Mutating a minibinder against a DUF4375 domain-containing protein

The target is a DUF4375 domain-containing protein from Ilumatobacter sp.

Target sequence: MAGEATTEGGDPWVLYSQLALADPTSWTSAQRALVAIGGLRTEVNNGGFEQYFFNSAGNLAEHAVAAALANGEPALADLVRCAIAVLGNGYTPEWTTRQDMVVEVDSSAFASLDAEFYDLEAVADLDDLMRRLAAAISSA

Starting binder sequence: MGYKLPPEQFALLLEAMIEAAREYKKNGKKDLEEFKKEIREKMFAAGVEDTEGLFEEVRKRWDEIQ

A model of the two together, with the target as the first chain:
């Protein structure tokens, strides 16, 4: 079996990177789930939930919640749901509208949620979550 | 807010972008600025914000990408 033809438990960030360059209207729900989780991890590890919601990866926050919940990571799903709730009724996948809301939020509002995320990265095997998401894409 | 991609992730995205550039050129297209516009739209949809470093690396290699 050739690696170019299928993903068989390799680095899921390779598939993530390929999907980021693909036409998003062609993504299956499984592909969108991998992209949502990859974007979440990238942004929060880099600059916290404030950065995540300020940048375009935050457009997919509700998909990240659904993907985590459906794939056996309820603590991650609950954490992202709590982070969305910081924006209150103002969360929207619309990037520029959401940016305006984020700049009005006290930057300390995400601090404990960021710390919880970093703890999850240390103890929950989120690399395995992404491997499972990538495997689901290959077996579909 | 600006940030820099982790180096490993930057490398994987660059490899994917070079491959996308090869496909773009195989289809007879040669305008780097139009390529960048198409890629920005896709990466925005995927939630990747840090594109300018990637585009600079592609610019350096543009004439050599076949």

Every structure and outcome here is a computational prediction, with nothing measured in the laboratory.

1. Binder Met43, in helix 2, rests against target Leu21 and is mutated to Trp. If this mutation goes ahead, the starting sequence is predicted to be much the better binder, so it remains the working design. The variant cannot be placed reliably on the target, perhaps because a rigid indole does not fit where flexible methionine does.

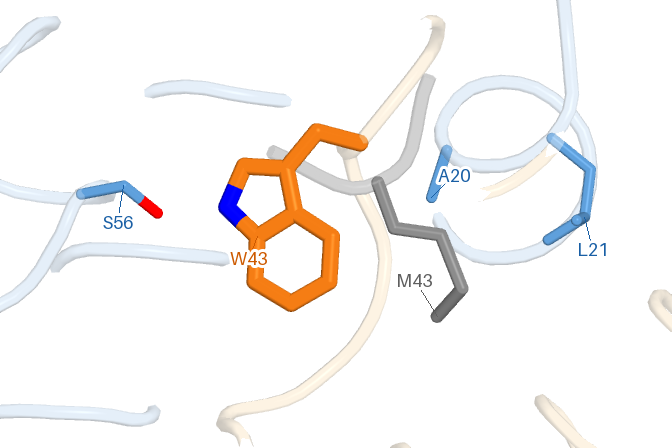
Met43 to Trp, laid onto the earlier pose, with the old side chain gray, the new one orange and target Ala20, Leu21 and Ser56 blue. Throughout, dashed lines are the polar contacts of just the one model drawn; the text follows the consensus of the predictions, so the two can differ.

2. This variant combines Leu13 to His, Lys42 to Pro and Phe44 to Tyr. In helix 1, Leu13 touches target Ser17; in helix 2, Lys42 meets target Leu21 and Ala22, and Phe44 meets target Ser56 and Trp95. The combination probably impairs binding severely, by the prediction, and is dropped. No dependable pose emerges. Proline may disrupt helix 2, but its effect is not isolated.

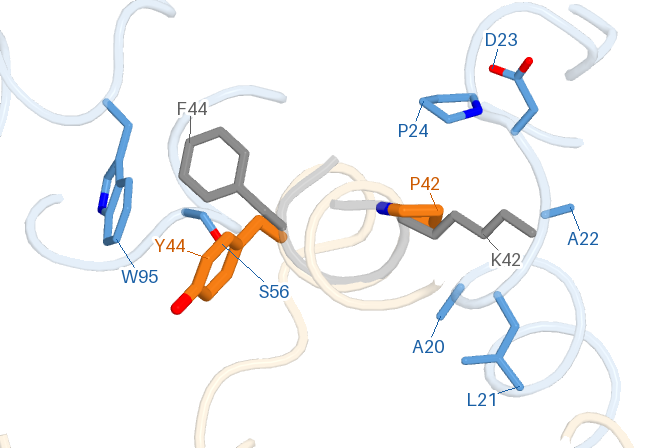
Lys42 to Pro and Phe44 to Tyr, with target Ala20 through Pro24, Ser56 and Trp95.

3. Glu8 to Arg reverses the charge of a helix 1 residue that has no lasting contact with the target. Introduced into this binder, it is a predicted improvement for binding and joins the working design. Arg8 forms a salt bridge with target Asp11, so the gain likely comes from placing a positive charge near a carboxylate that glutamate would tend to repel.

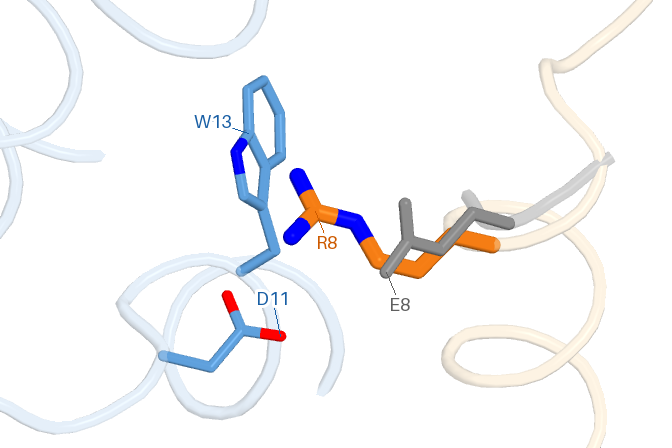
Glu8 to Arg, with target Asp11 and Trp13.

4. Phe44 to His alters a residue that lies against target Ser56 and Trp95 and makes a backbone hydrogen bond to that serine. If it goes ahead, the working design is expected to be roughly matched as a binder, so Phe44 stays. Histidine keeps the same contacts, plausibly because it also offers a flat ring and the hydrogen bond needs no particular side chain.

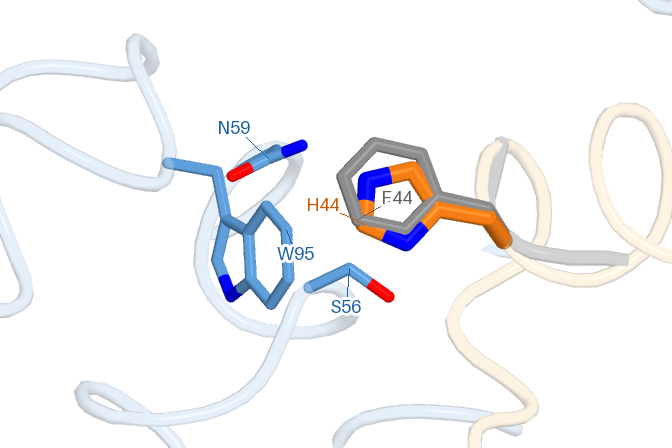
Phe44 to His, with target Ser56, Asn59 and Trp95.

5. Tyr3 to Ile, Leu12 to Tyr and Phe44 to Trp come together. Tyr3, in the N-terminal loop, touches target Thr42 and Asn46; Leu12 touches target Trp13 and Val14; and Phe44 touches target Ser56 and Trp95. The set probably weakens binding greatly, as modelled, and is discarded. Its placement is uncertain. Larger rings at positions 12 and 44 could crowd the interface, though neither can be singled out.

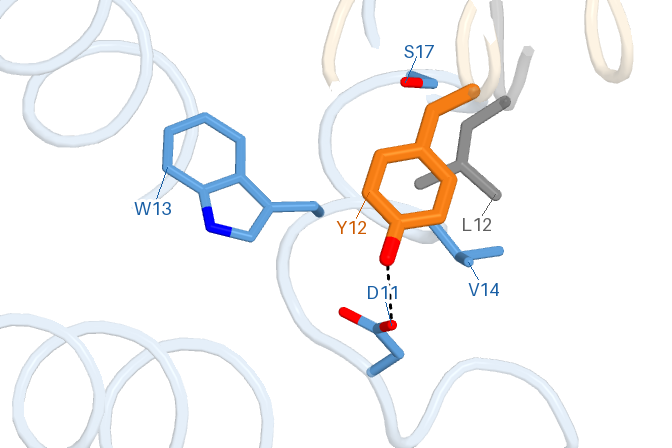
Leu12 to Tyr, with target Asp11, Trp13, Val14 and Ser17.

6. The next variant carries Tyr3 to Arg, Leu13 to Val and Ala20 to Gln. Tyr3 meets target Thr42 and Asn46, Leu13 meets target Ser17, and binder Ala20, in helix 1, grazes target Leu21. Introduced together, they are a large setback for predicted binding and are not kept. Without a trustworthy pose, contacts cannot explain the loss.

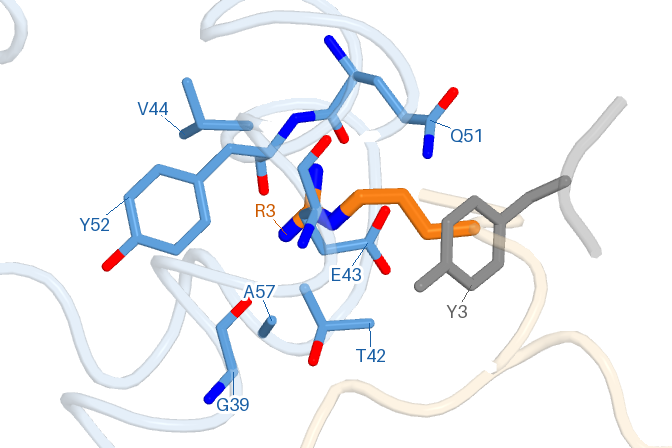
Tyr3 to Arg, laid onto the earlier pose, with target residues including Thr42, Glu43 and Gln51.

7. Gly2 to His adds a side chain at a loop position with no persistent target contact. If it is made, computed binding will be about level with that of the working design, which keeps Gly2. His2 finds no steady partner either, and a new contact between binder Met1 and target Gln51 apparently adds little.

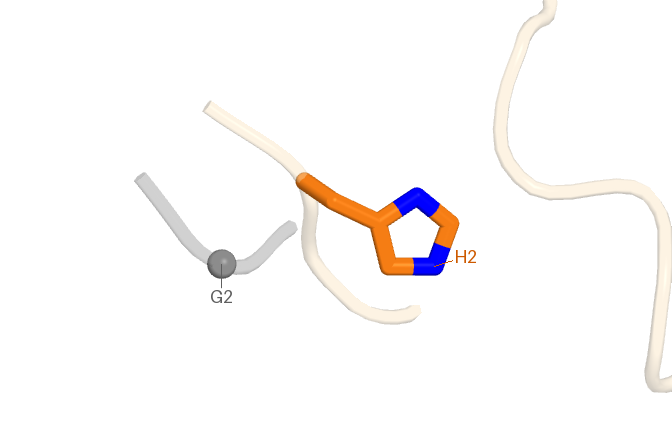
Gly2 to His, with no target residue near enough to draw.

8. Arg8 to Glu is combined with Met17 to Phe and Val48 to Gly. Arg8 pairs with target Asp11, Met17 in helix 1 leans on target Leu21, and loop residue Val48 brushes target Tyr16, Ala20 and Ser56. The prediction is that these mutations probably impair binding badly, and they are set aside. No reliable pose is found. Glutamate cannot keep the salt bridge, but added bulk at 17 or a looser loop may also matter.

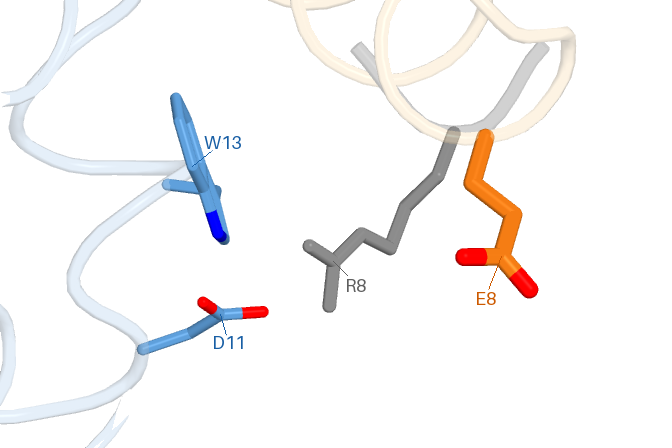
Arg8 to Glu, with target Asp11 and Trp13.

9. Met17 to Tyr changes only the methionine of helix 1 that leans on target Leu21. Introduced into this binder, it is a major setback for modelled binding, and Met17 stays. The variant has no convincing placement. A stiff aromatic ring may fit poorly beside that leucine, which would also agree with the variant containing Phe17.

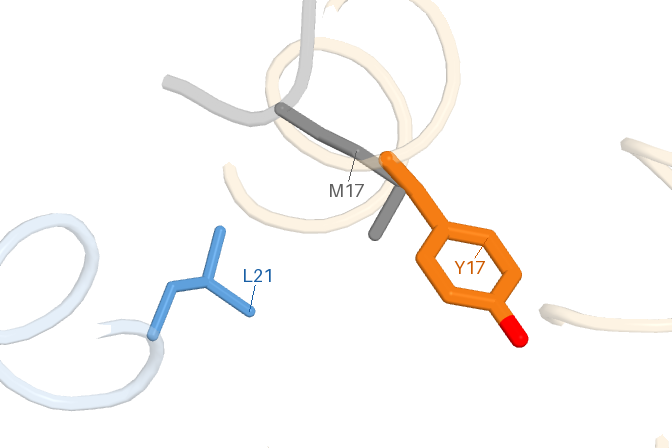
Met17 to Tyr, with target Leu21.

10. Lys42 to Arg preserves the charge of a helix 2 residue that currently touches target Ala22. If it goes ahead, the working design is predicted to be outperformed, so Arg42 is carried forward alongside Arg8. Arginine lies along target Leu21, Ala22, Asp23 and Pro24 and hydrogen bonds to the backbone of Leu21. Its longer reach and broad guanidinium group likely suit the exposed carbonyls where this target helix ends.

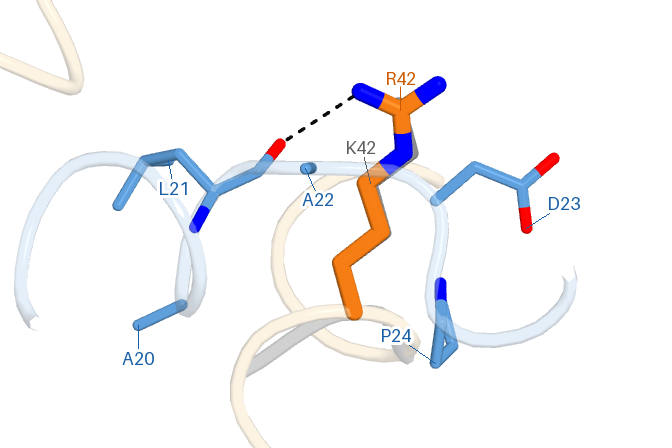
Lys42 to Arg, with target Ala20 through Pro24.

11. Met43 to Tyr returns to the helix 2 methionine that rests on target Leu21. This probably impairs binding greatly, according to the prediction, and Met43 is retained. As with tryptophan, no credible pose results, suggesting that the space here cannot take a large aromatic ring.

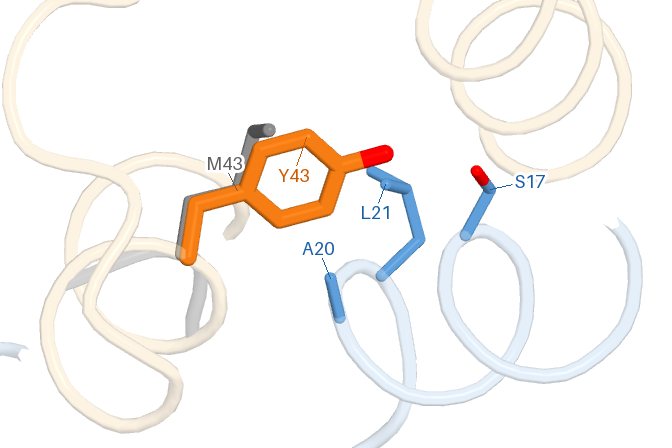
Met43 to Tyr, laid onto the earlier pose, with target Ser17, Ala20 and Leu21.

12. Binder Ala20, which only just reaches target Leu21, is mutated to Lys. Introduced into the working design, this is a neutral change for predicted binding and is not adopted. Lysine makes fuller contact with that leucine, but the cost of ordering a flexible side chain may offset the gain.

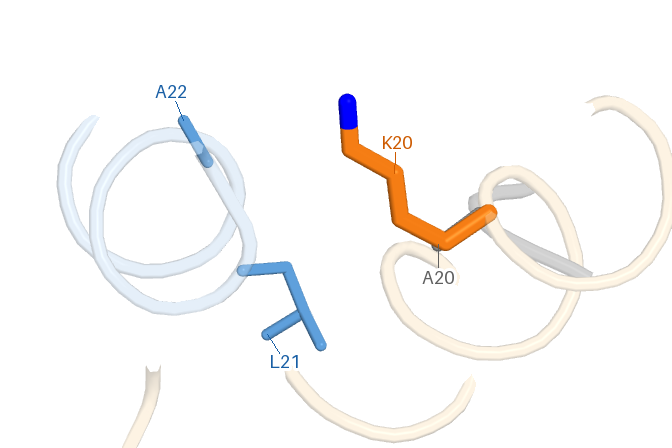
Ala20 to Lys, with target Leu21 and Ala22.

13. This variant has Tyr3 to Asn, Arg42 to Asn and Ala46 to Phe. Tyr3 now touches target Thr42, Glu43, Asn46 and Gln51, hydrogen bonding to the glutamate. Arg42 spans target Leu21 through Pro24, and Ala46 in helix 2 nestles against target Ala20 and Trp27. If these mutations go ahead, the working design is expected to be by far the better binder, so it stands. The pose shifts: Asn3 holds only target Asn46, Asn42 loses target Leu21, and Phe46 loses target Trp27. Binder Ala16 and Ile39 also leave target Leu21, although new contacts form elsewhere. A ring in a site sized for alanine could be responsible, but it is not tested alone.

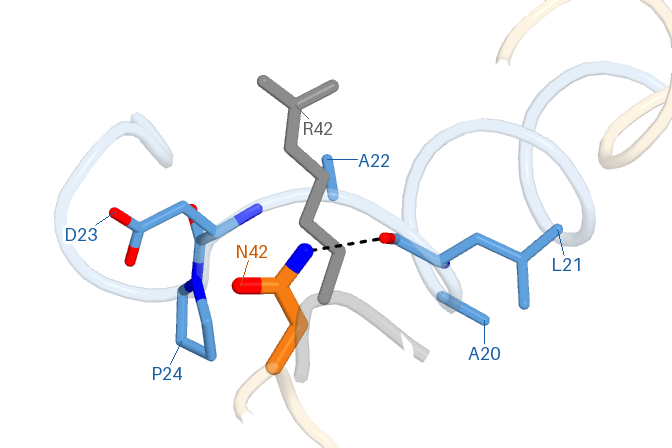
Arg42 to Asn, with target Ala20 through Pro24.

14. Arg42 to Tyr replaces the side chain that runs along target Leu21 through Pro24 and bonds to the backbone there. As computed, it probably harms binding severely, so Arg42 remains. No pose is well supported. Tyrosine lacks the charge and flexibility shared by lysine and arginine, and either may matter near target Asp23.

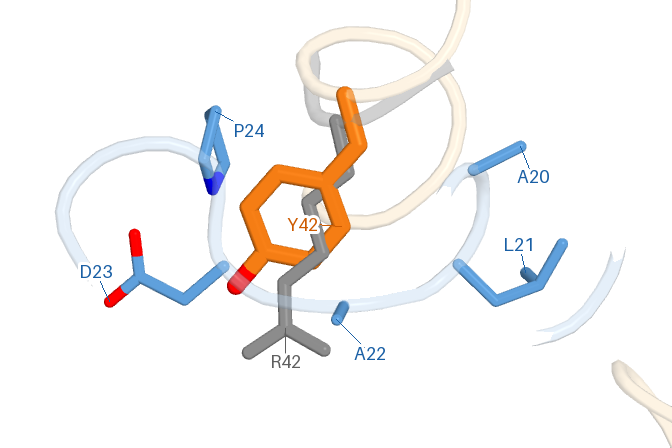
Arg42 to Tyr, laid onto the earlier pose, with target Ala20 through Pro24.

15. Met1 to Arg, Met43 to Tyr and Glu49 to Phe are made together. Terminal Met1 touches target Gln51 and Phe54, and Met43 touches target Leu21. Loop residue Glu49 lies against target Asn55 and Ser56, hydrogen bonding to the serine's backbone and side chain. Introduced into this binder, the set is a large predicted setback and is dropped. The binder shifts, leaving Arg1 and Tyr43 with glancing contacts and Phe49 with no stable partner, while Ile39 and Arg42 lose their packing against target Leu21. Tyr43 is damaging alone and may suffice to explain this, though the lost hydrogen bonds could contribute.

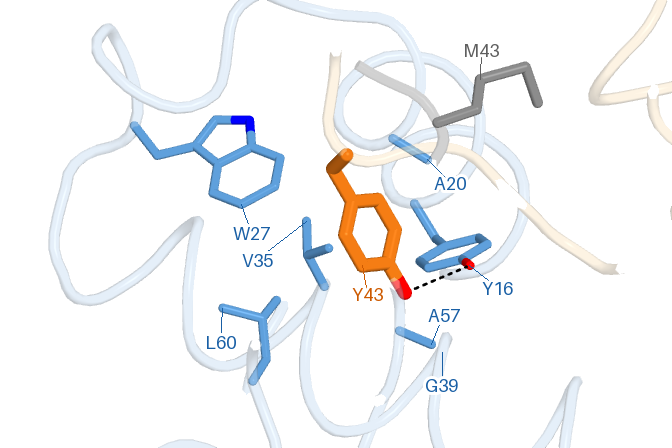
Met43 to Tyr, with the old binder laid onto the new pose and target residues including Tyr16, Ala20 and Trp27.

16. This variant combines Gly2 to Ser, Tyr3 to Ser and Gln9 to Leu. Gly2 has no steady partner, and Tyr3 contacts target Thr42, Glu43, Asn46 and Gln51. Gln9, in helix 1, rests on target Trp13 and hydrogen bonds to target Thr42. If these mutations go ahead, the working design is predicted to be outperformed, and all are adopted. Ser2 stays free, Ser3 merely skims target Asn46, and Leu9 gives up the hydrogen bond and sits against target Trp13 and Tyr16. Hydrophobic packing on these rings plausibly outweighs the lost contacts, but no variant isolates it.

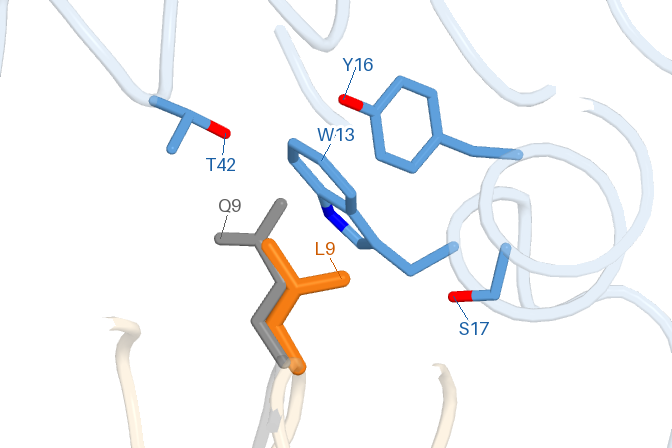
Gln9 to Leu, with target Trp13, Tyr16, Ser17 and Thr42.

The best design overall carries Gly2 to Ser, Tyr3 to Ser, Glu8 to Arg, Gln9 to Leu and Lys42 to Arg. It is predicted to bind far better than the starting binder, with a confidently modelled interface.

Final sequence: MSSKLPPRLFALLLEAMIEAAREYKKNGKKDLEEFKKEIRERMFAAGVEDTEGLFEEVRKRWDEIQ

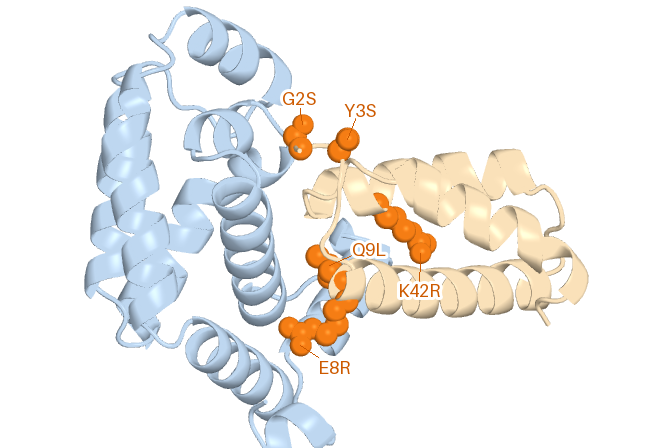
The final complex, with the target pale blue, the binder pale orange and side chains that differ from the start as orange spheres.

The predictions favor a binder that surrounds target Leu21 with nonaromatic hydrophobic side chains, here Ala16, Met17, Ile39 and Met43. Along helix 1, leucines at 9, 12 and 13 cover target Trp13, Val14, Tyr16 and Ser17. Arginine is favored at 42, where it bonds to the target backbone, and over glutamate at 8, although the salt bridge to target Asp11 is not among the final modelled contacts. The best design also keeps small alanines at 45 and 46 against target Pro24, Ala20 and Trp27, and Glu49 bonded to target Ser56. Either Phe or His serves at 44 beside target Trp95, and binder Tyr3 is not essential.

The clearest things to avoid, by these predictions, are large aromatic rings at binder positions 17, 42 and 43. Proline at 42 and phenylalanine at 46 or 49 are also suspect, but they appear only alongside other mutations.